# Nanobody mutations against a cysteine rich repeat protein

The target is a cysteine rich repeat protein from Pseudomonadota.

Target sequence: MTRFLFAVVPLVLLTSAASAQQQGRDACSRDASRFCRAHLSEGDQVVLACLKEHRSRLSKACQQTLADHGQ

Starting nanobody, numbered sequentially along the chain: EVQLVESGGGVVQPGGSLRLSCVASRISLSSSIMAWYRQTPGNQRDWLATILLDGSTNYADSVKGRFTVSRDNAKNTVYLQMNSLRPEDTALYYCRDIFAQYWGQGTLVTVSS

The two are predicted to dock like this:
Amino acid sequence: MTRFLFAVVPLVLLTSAASAQQQGRDACSRDASRFCRAHLSEGDQVVLACLKEHRSRLSKACQQTLADHGQ
Amino acid sequence: EVQLVESGGGVVQPGGSLRLSCVASRISLSSSIMAWYRQTPGNQRDWLATILLDGSTNYADSVKGRFTVSRDNAKNTVYLQMNSLRPEDTALYYCRDIFAQYWGQGTLVTVSS
């Protein structure tokens, strides 16, 4: 847990939250392409509902992203 | 929280064109699930278009063939190119990430002869 974890490097801390947000959004976009493509013509809120319906099959990062946004 | 800013609106004649911009801080728009909406006074916001990570797009029938979503990764910007504008396209235009809790200020497009 050391090495880096040791964030004697403030820069790492500054980028962590932004990187996690980006990783989660990327994961959900990939999962939507996999499971929800048929709903694109119905709008992004229908895509969101589709992601929630397929929650157990989504990547862990997307599952966490849904939870982080109250979904 | 992620902030998205719309710009590029203005006044144009019927048949004209405008390009709207959507810029974000703290996330990459090219990797988000992004959508464009518009709203006229007294009405709900209407979905217009969606773009995914792989560049796939879909459009509402009312704008299909006239509006095009694209992105410029170097500028972290998503665009809405609006061609063959009609008076009924007059509205306040918004972009959103699928997880946004709030609407931005929007950018006003007025199509008037």

All structures and binding outcomes here are computed predictions, not assay results.

## The helix around target Arg25

The first design makes D97Q in the nanobody's CDR3, where Asp97 lies against target Arg25 and forms a salt bridge with it. The variant is expected to fall short of the current lead, the starting sequence, in binding. It has no reliable pose, plausibly because neutral glutamine cannot supply the charge pairing.

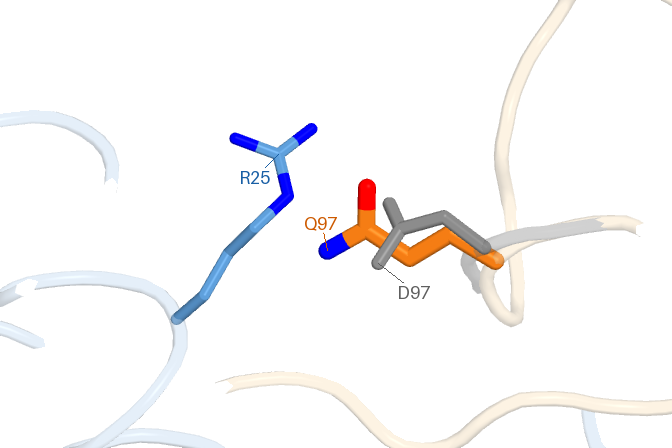
D97Q overlaid on the earlier pose near target Arg25, with the old side chain gray, the new one orange and target residues blue. Here and below, any dashes link polar atoms that lie close in one sampled model; the discussion ignores those that don't recur across predictions.

D97G removes the same Arg25-facing side chain altogether. This leaves the predicted hold looser than the current lead's, with no dependable pose. Glycine offers the arginine neither a charge nor a side chain to rest against.

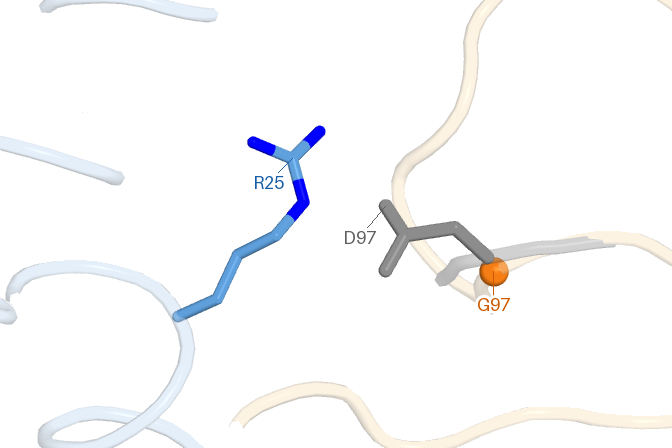
D97G overlaid on the earlier pose near target Arg25.

I33Q changes a CDR1 isoleucine that rests against target Ser29. Relative to the current lead, it is predicted to bind worse. Its placement is uncertain, but a polar amide may suit this spot less than a compact hydrophobic group.

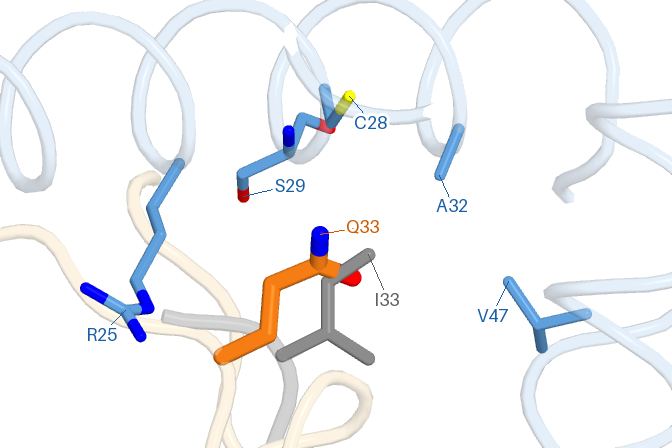
I33Q with target Cys28, Ser29, Ala32 and Val47.

## CDR2 and CDR1 along target Gln22 to Leu40

L53V shortens a CDR2 leucine that touches target Arg30 and hydrogen-bonds through its backbone to target Ser29. The substitution greatly enhances predicted affinity, and this design becomes the current lead. Val53 keeps the hydrogen bond and now nestles against target Asp26 and Ser29, so the loop may sit more snugly on the helix. The predicted gain comes despite losses elsewhere: binder Ile27 leaves Arg25, Leu52 leaves Ser33, and Ser31 drops its hydrogen bond to Gln22.

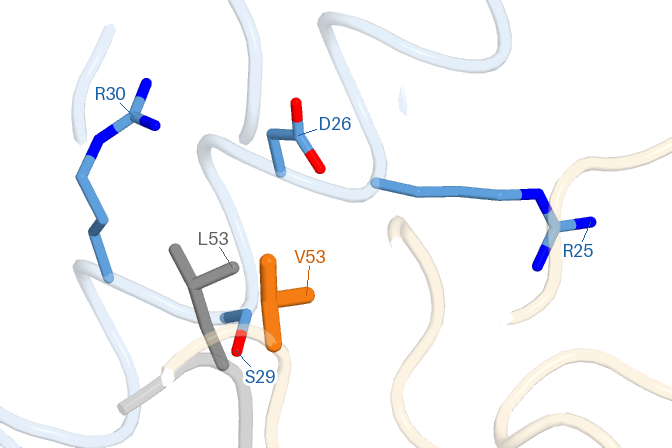
L53V with target Asp26, Ser29 and Arg30.

Next is S32R, at a CDR1 serine that only grazes target Arg25. The modelled hold becomes much looser than the current lead's. No trustworthy pose emerges, and a bulky positive side chain beside Arg25 could cause both crowding and repulsion.

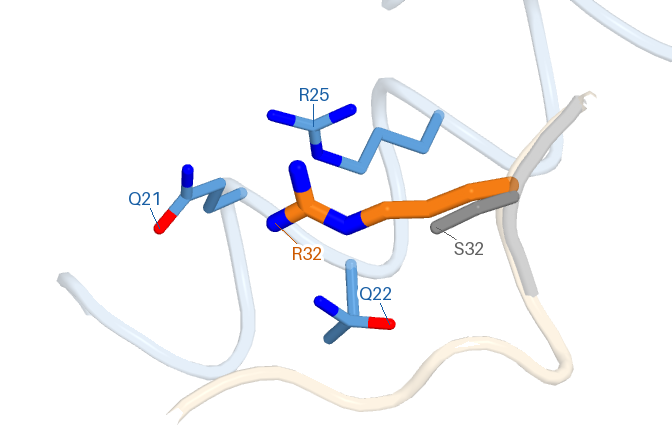
S32R overlaid on the earlier pose near target Gln21, Gln22 and Arg25.

Another design pairs S32R with N58Q, lengthening a CDR2 asparagine that contacts target Leu40 and Ser41. It is expected to fall far short of the current lead, and its pose is unresolved. S32R does similar damage alone, so this says little about Gln58.

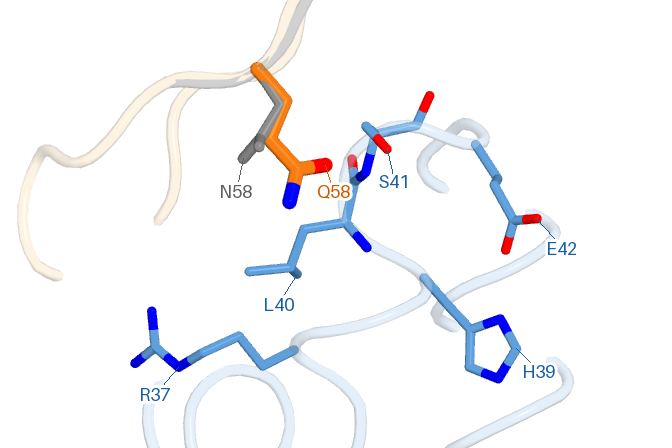
N58Q overlaid on the earlier pose near target Leu40 and Ser41.

S31N with S32R alters adjacent serines, of which Ser31 brushes target Gln22, Arg25 and Asp26. The pair leaves the computed hold far looser than the current lead's, again without a credible pose. Arg32 is a sufficient explanation, and Asn31 cannot be judged separately.

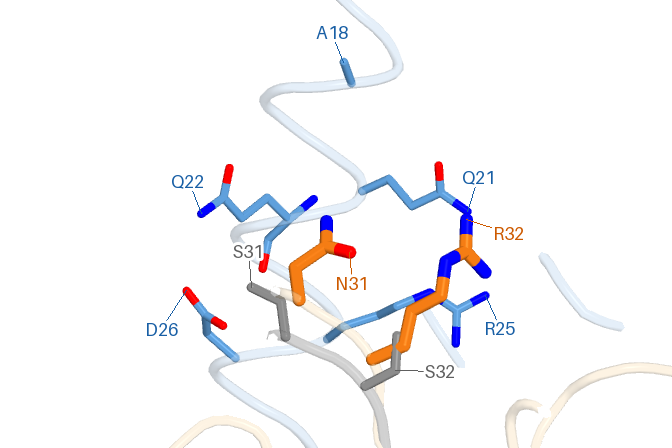
S31N and S32R with target Gln22, Arg25 and Asp26.

## The edges of the binding loops

L29V in CDR1 and A100S in CDR3 change binder residues with no consistent target contact. This design is predicted to bind far better than the current lead, and both mutations carry forward with Val53. Neither new residue engages the target steadily, and binder Phe99 even loses touch with target Cys28, so the contacts do not explain the gain. An effect on loop shape is possible, but neither mutation can be credited individually.

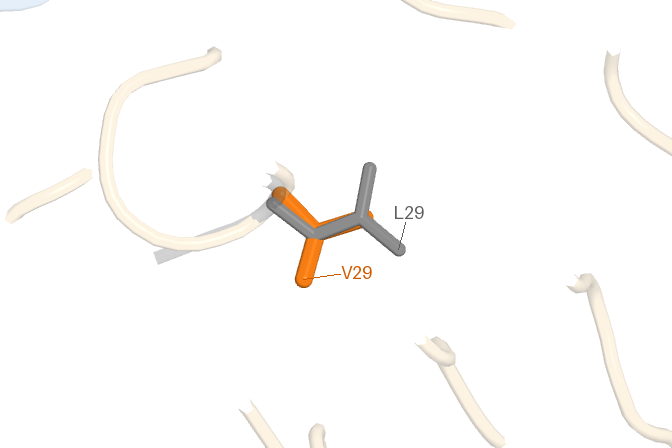
L29V, with no target residue close enough to draw.

R26Y replaces a CDR1 arginine that just skims target Gln21. The substitution is roughly neutral for predicted affinity, so the current lead stays. Tyrosine makes the same glancing contact, suggesting that this position is too peripheral for its charge to matter much.

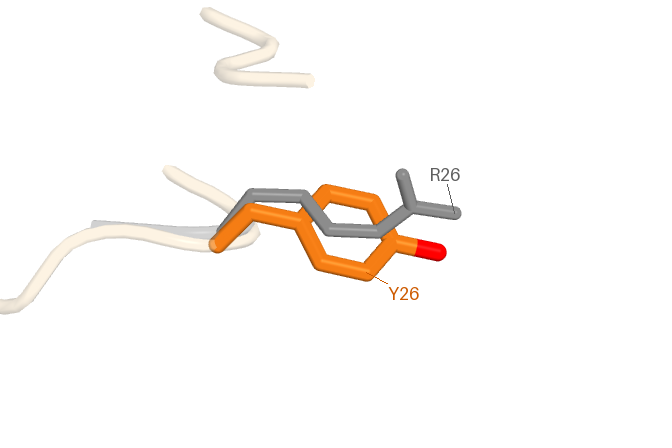
R26Y, with no target residue close enough to draw.

## CDR3 near target Leu48 and the flanking CDR1 and CDR2 contacts

I98H and F99M change CDR3 together. Ile98 sits against target Asp44 and Leu48 with a backbone hydrogen bond to Gln45, while Phe99 contacts target Arg25, Leu48, Thr65, Leu66, His69 and Gln71. The predicted hold is far looser than the current lead's, and the complex cannot be placed reliably. Histidine adds polarity near Leu48 and methionine gives up a broad aromatic face, so either or both could be responsible.

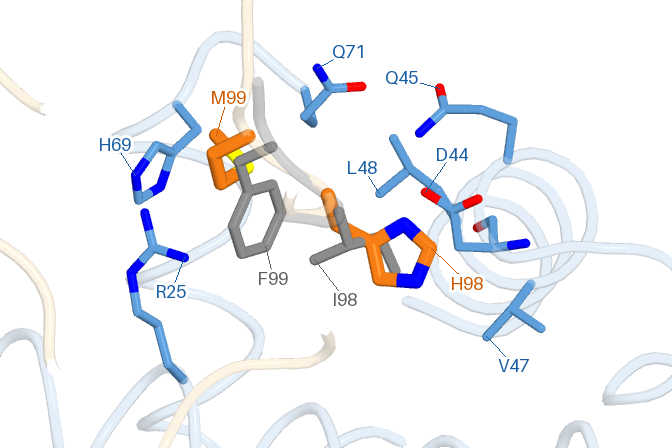
I98H and F99M overlaid on the earlier pose near target Arg25, Asp44, Leu48 and His69.

V53H replaces the valine lying against target Asp26 and Ser29. The variant is expected to roughly equal the current lead in binding and is not kept. His53 retains the backbone hydrogen bond to Ser29, adds another to that residue and reaches Arg30, while binder Ser31 shifts its packing from Gln22 to Asp26. The new polar contact may offset losing valine's close fit.

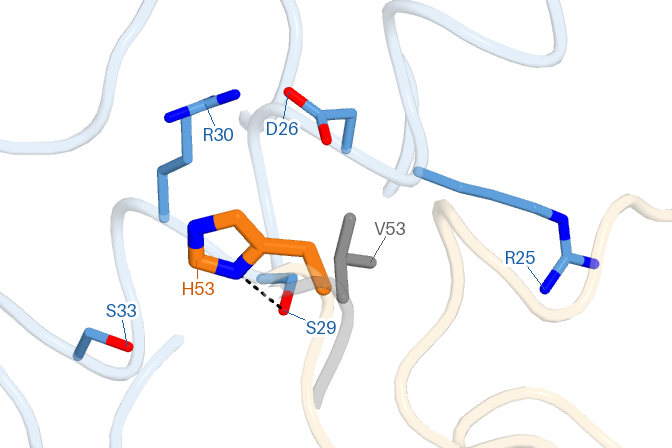
V53H with target Asp26, Ser29 and Arg30.

S28R and S31T change CDR1 serines that both touch target Gln22, with Ser31 also making a backbone-to-backbone hydrogen bond to target Asp26. Together they leave the modelled hold about as it was, and the current lead stands. These contacts all persist, which suggests that they depend little on the serine side chains.

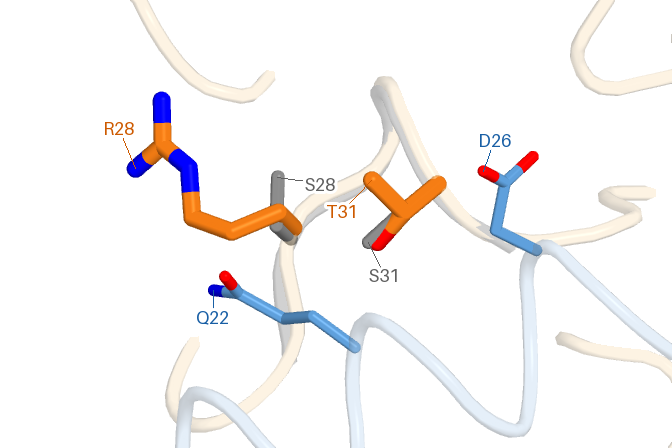
S28R and S31T with target Gln22 and Asp26.

D54T comes with I98V. In the current lead, CDR2's Asp54 has only slight contact with target Ser33, whereas Ile98 meets Asp44, Gln45 and Leu48. This design is expected to bind much worse. Thr54 makes no lasting contact, and Val98 keeps Asp44 and the Gln45 hydrogen bond but no longer reaches Leu48. That missing hydrophobic contact is a reasonable suspect, although D54T may contribute.

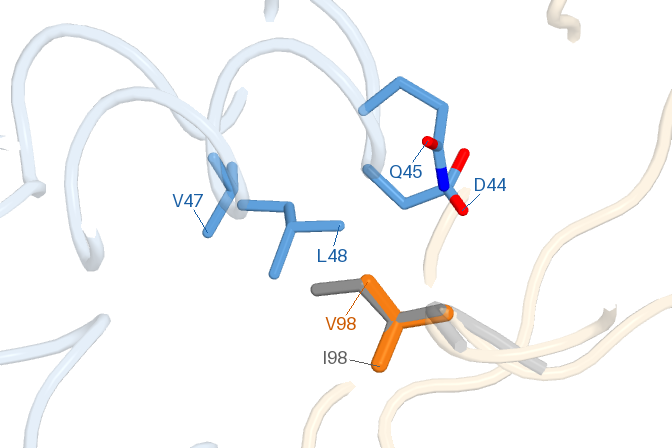
I98V with target Asp44, Gln45 and Leu48.

S31W puts a large ring in place of the serine beside target Gln22 and Asp26. Predicted affinity is essentially unchanged, so the current lead remains. Trp31 still touches Gln22, but the Asp26 backbone bond disappears, as does binder Ser28's contact with Gln22. This edge seems able to rearrange at little net cost.

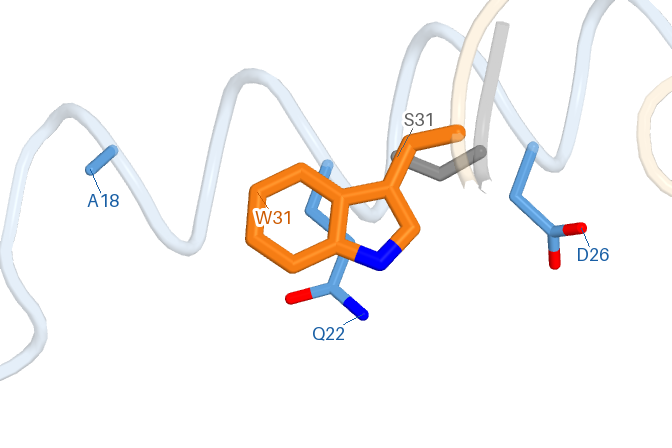
S31W with target Ala18, Gln22 and Asp26.

V53I adds one carbon to the valine that touches target Asp26 and hydrogen-bonds to Ser29. The computed hold is much looser than the current lead's. Ile53 contacts both residues but loses the backbone hydrogen bond. Since histidine is tolerated, shape is a likelier cause than size: isoleucine may nudge the backbone out of position. The bond cannot be the whole story, because Leu53 also makes it and is predicted to bind far worse than valine.

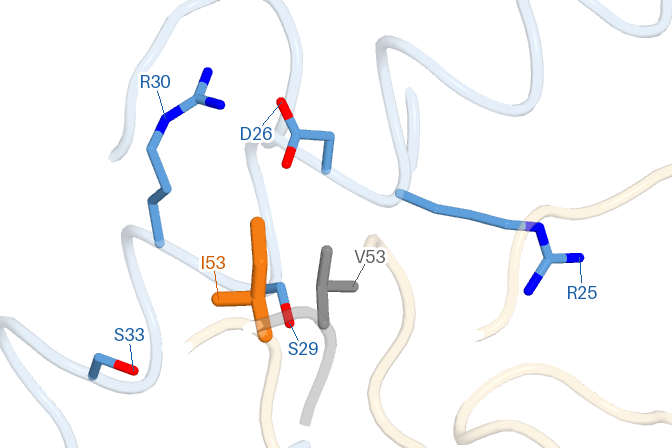
V53I with target Asp26, Ser29 and Arg30.

I98R puts a positive charge where isoleucine lies against target Asp44 and Leu48. The variant is expected to fall well short of the current lead, and no convincing pose is found. Although Asp44 might look like a salt-bridge partner, the site seems to need a fitted hydrophobic group, consistent with the His98 and Val98 designs.

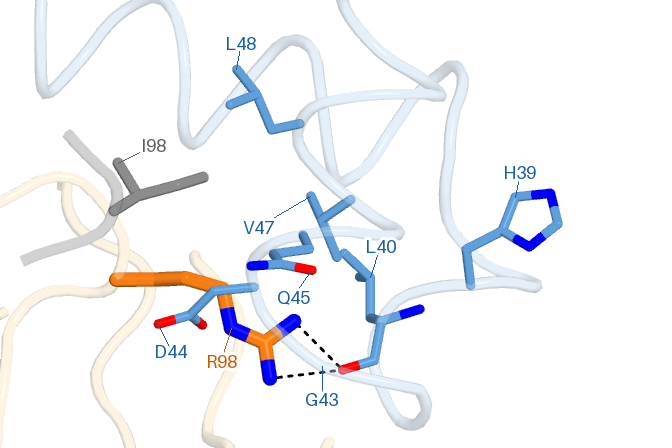
I98R overlaid on the earlier pose near target Asp44, Val47 and Leu48.

## The Arg25 and Gln22 contacts

D97T swaps the aspartate paired with target Arg25 for threonine. It leaves the predicted hold far looser than the current lead's, with the pose undetermined. A small hydroxyl-bearing side chain apparently cannot stand in for the carboxylate.

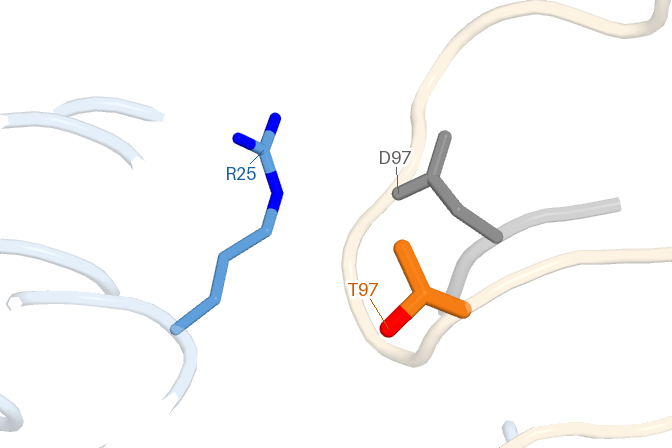
D97T with target Arg25.

S28R, now alone, changes the serine touching target Gln22. It is predicted to bind about the same as the current lead and is not carried forward. Arg28 keeps that contact and finds no new partner, much as it does alongside S31T.

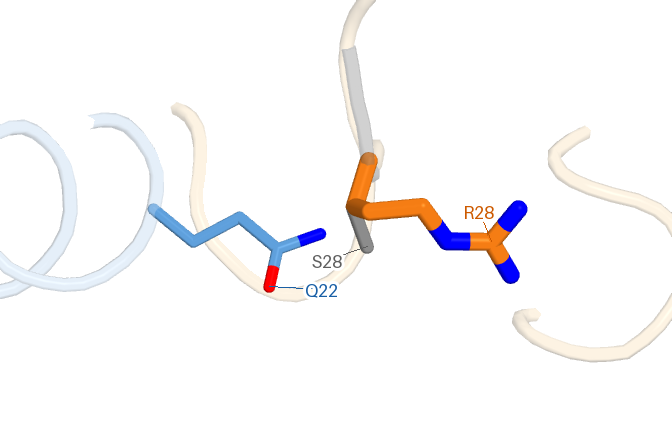
S28R with target Gln22.

D97M places a hydrophobic chain at the salt bridge to target Arg25. The substitution sharply reduces predicted affinity relative to the current lead and yields no reliable pose. Glutamine, glycine, threonine and methionine differ widely but all lack negative charge, making that the likeliest common cause.

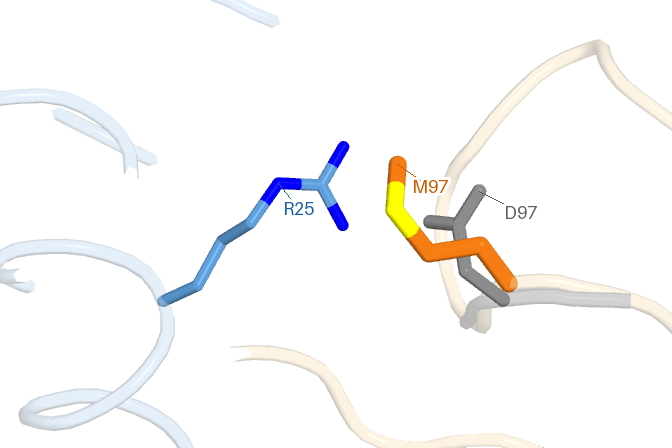
D97M overlaid on the earlier pose near target Arg25.

## What this target wants from a binder

The best design carries L29V, L53V and A100S. It has a confidently modelled interface and is predicted to bind far better than the starting nanobody.

Final sequence: EVQLVESGGGVVQPGGSLRLSCVASRISVSSSIMAWYRQTPGNQRDWLATILVDGSTNYADSVKGRFTVSRDNAKNTVYLQMNSLRPEDTALYYCRDIFSQYWGQGTLVTVSS

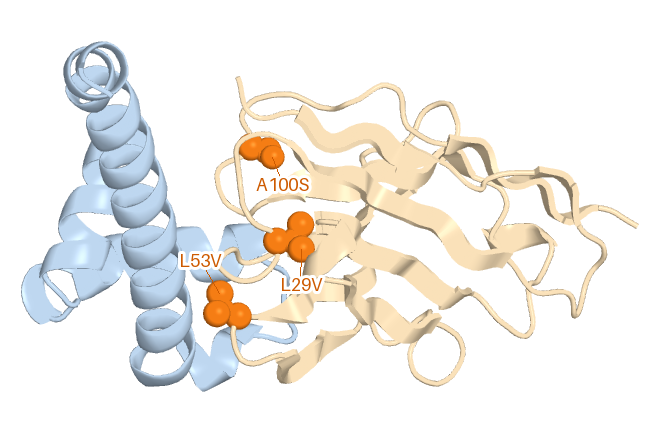
The final complex, with the target pale blue, the binder pale orange and side chains that differ from the start shown as orange spheres.

The predictions favor a CDR3 with acidic Asp97 facing target Arg25 and hydrophobic Ile98 reaching target Leu48. Aromatic Phe99 spans the broad patch from target Arg25 to Leu66 and His69, though it is never mutated alone. In CDR2 they favor valine or histidine at position 53, with the backbone bonded to target Ser29. They also favor keeping Ile33, and keeping Val29 and Ser100 as a pair.

Binder Ala35 and Tyr37 against target Asp44, Trp47 against Ser41 to Gly43, and Leu52 and Asn58 against Leu40 complete the modelled interface, but their individual importance is untested. Binder positions 26, 28 and 31 accept larger side chains with no predicted gain. The predictions argue against neutralizing Asp97, putting arginine at 32 or 98, using glutamine at 33, and choosing leucine or isoleucine at 53.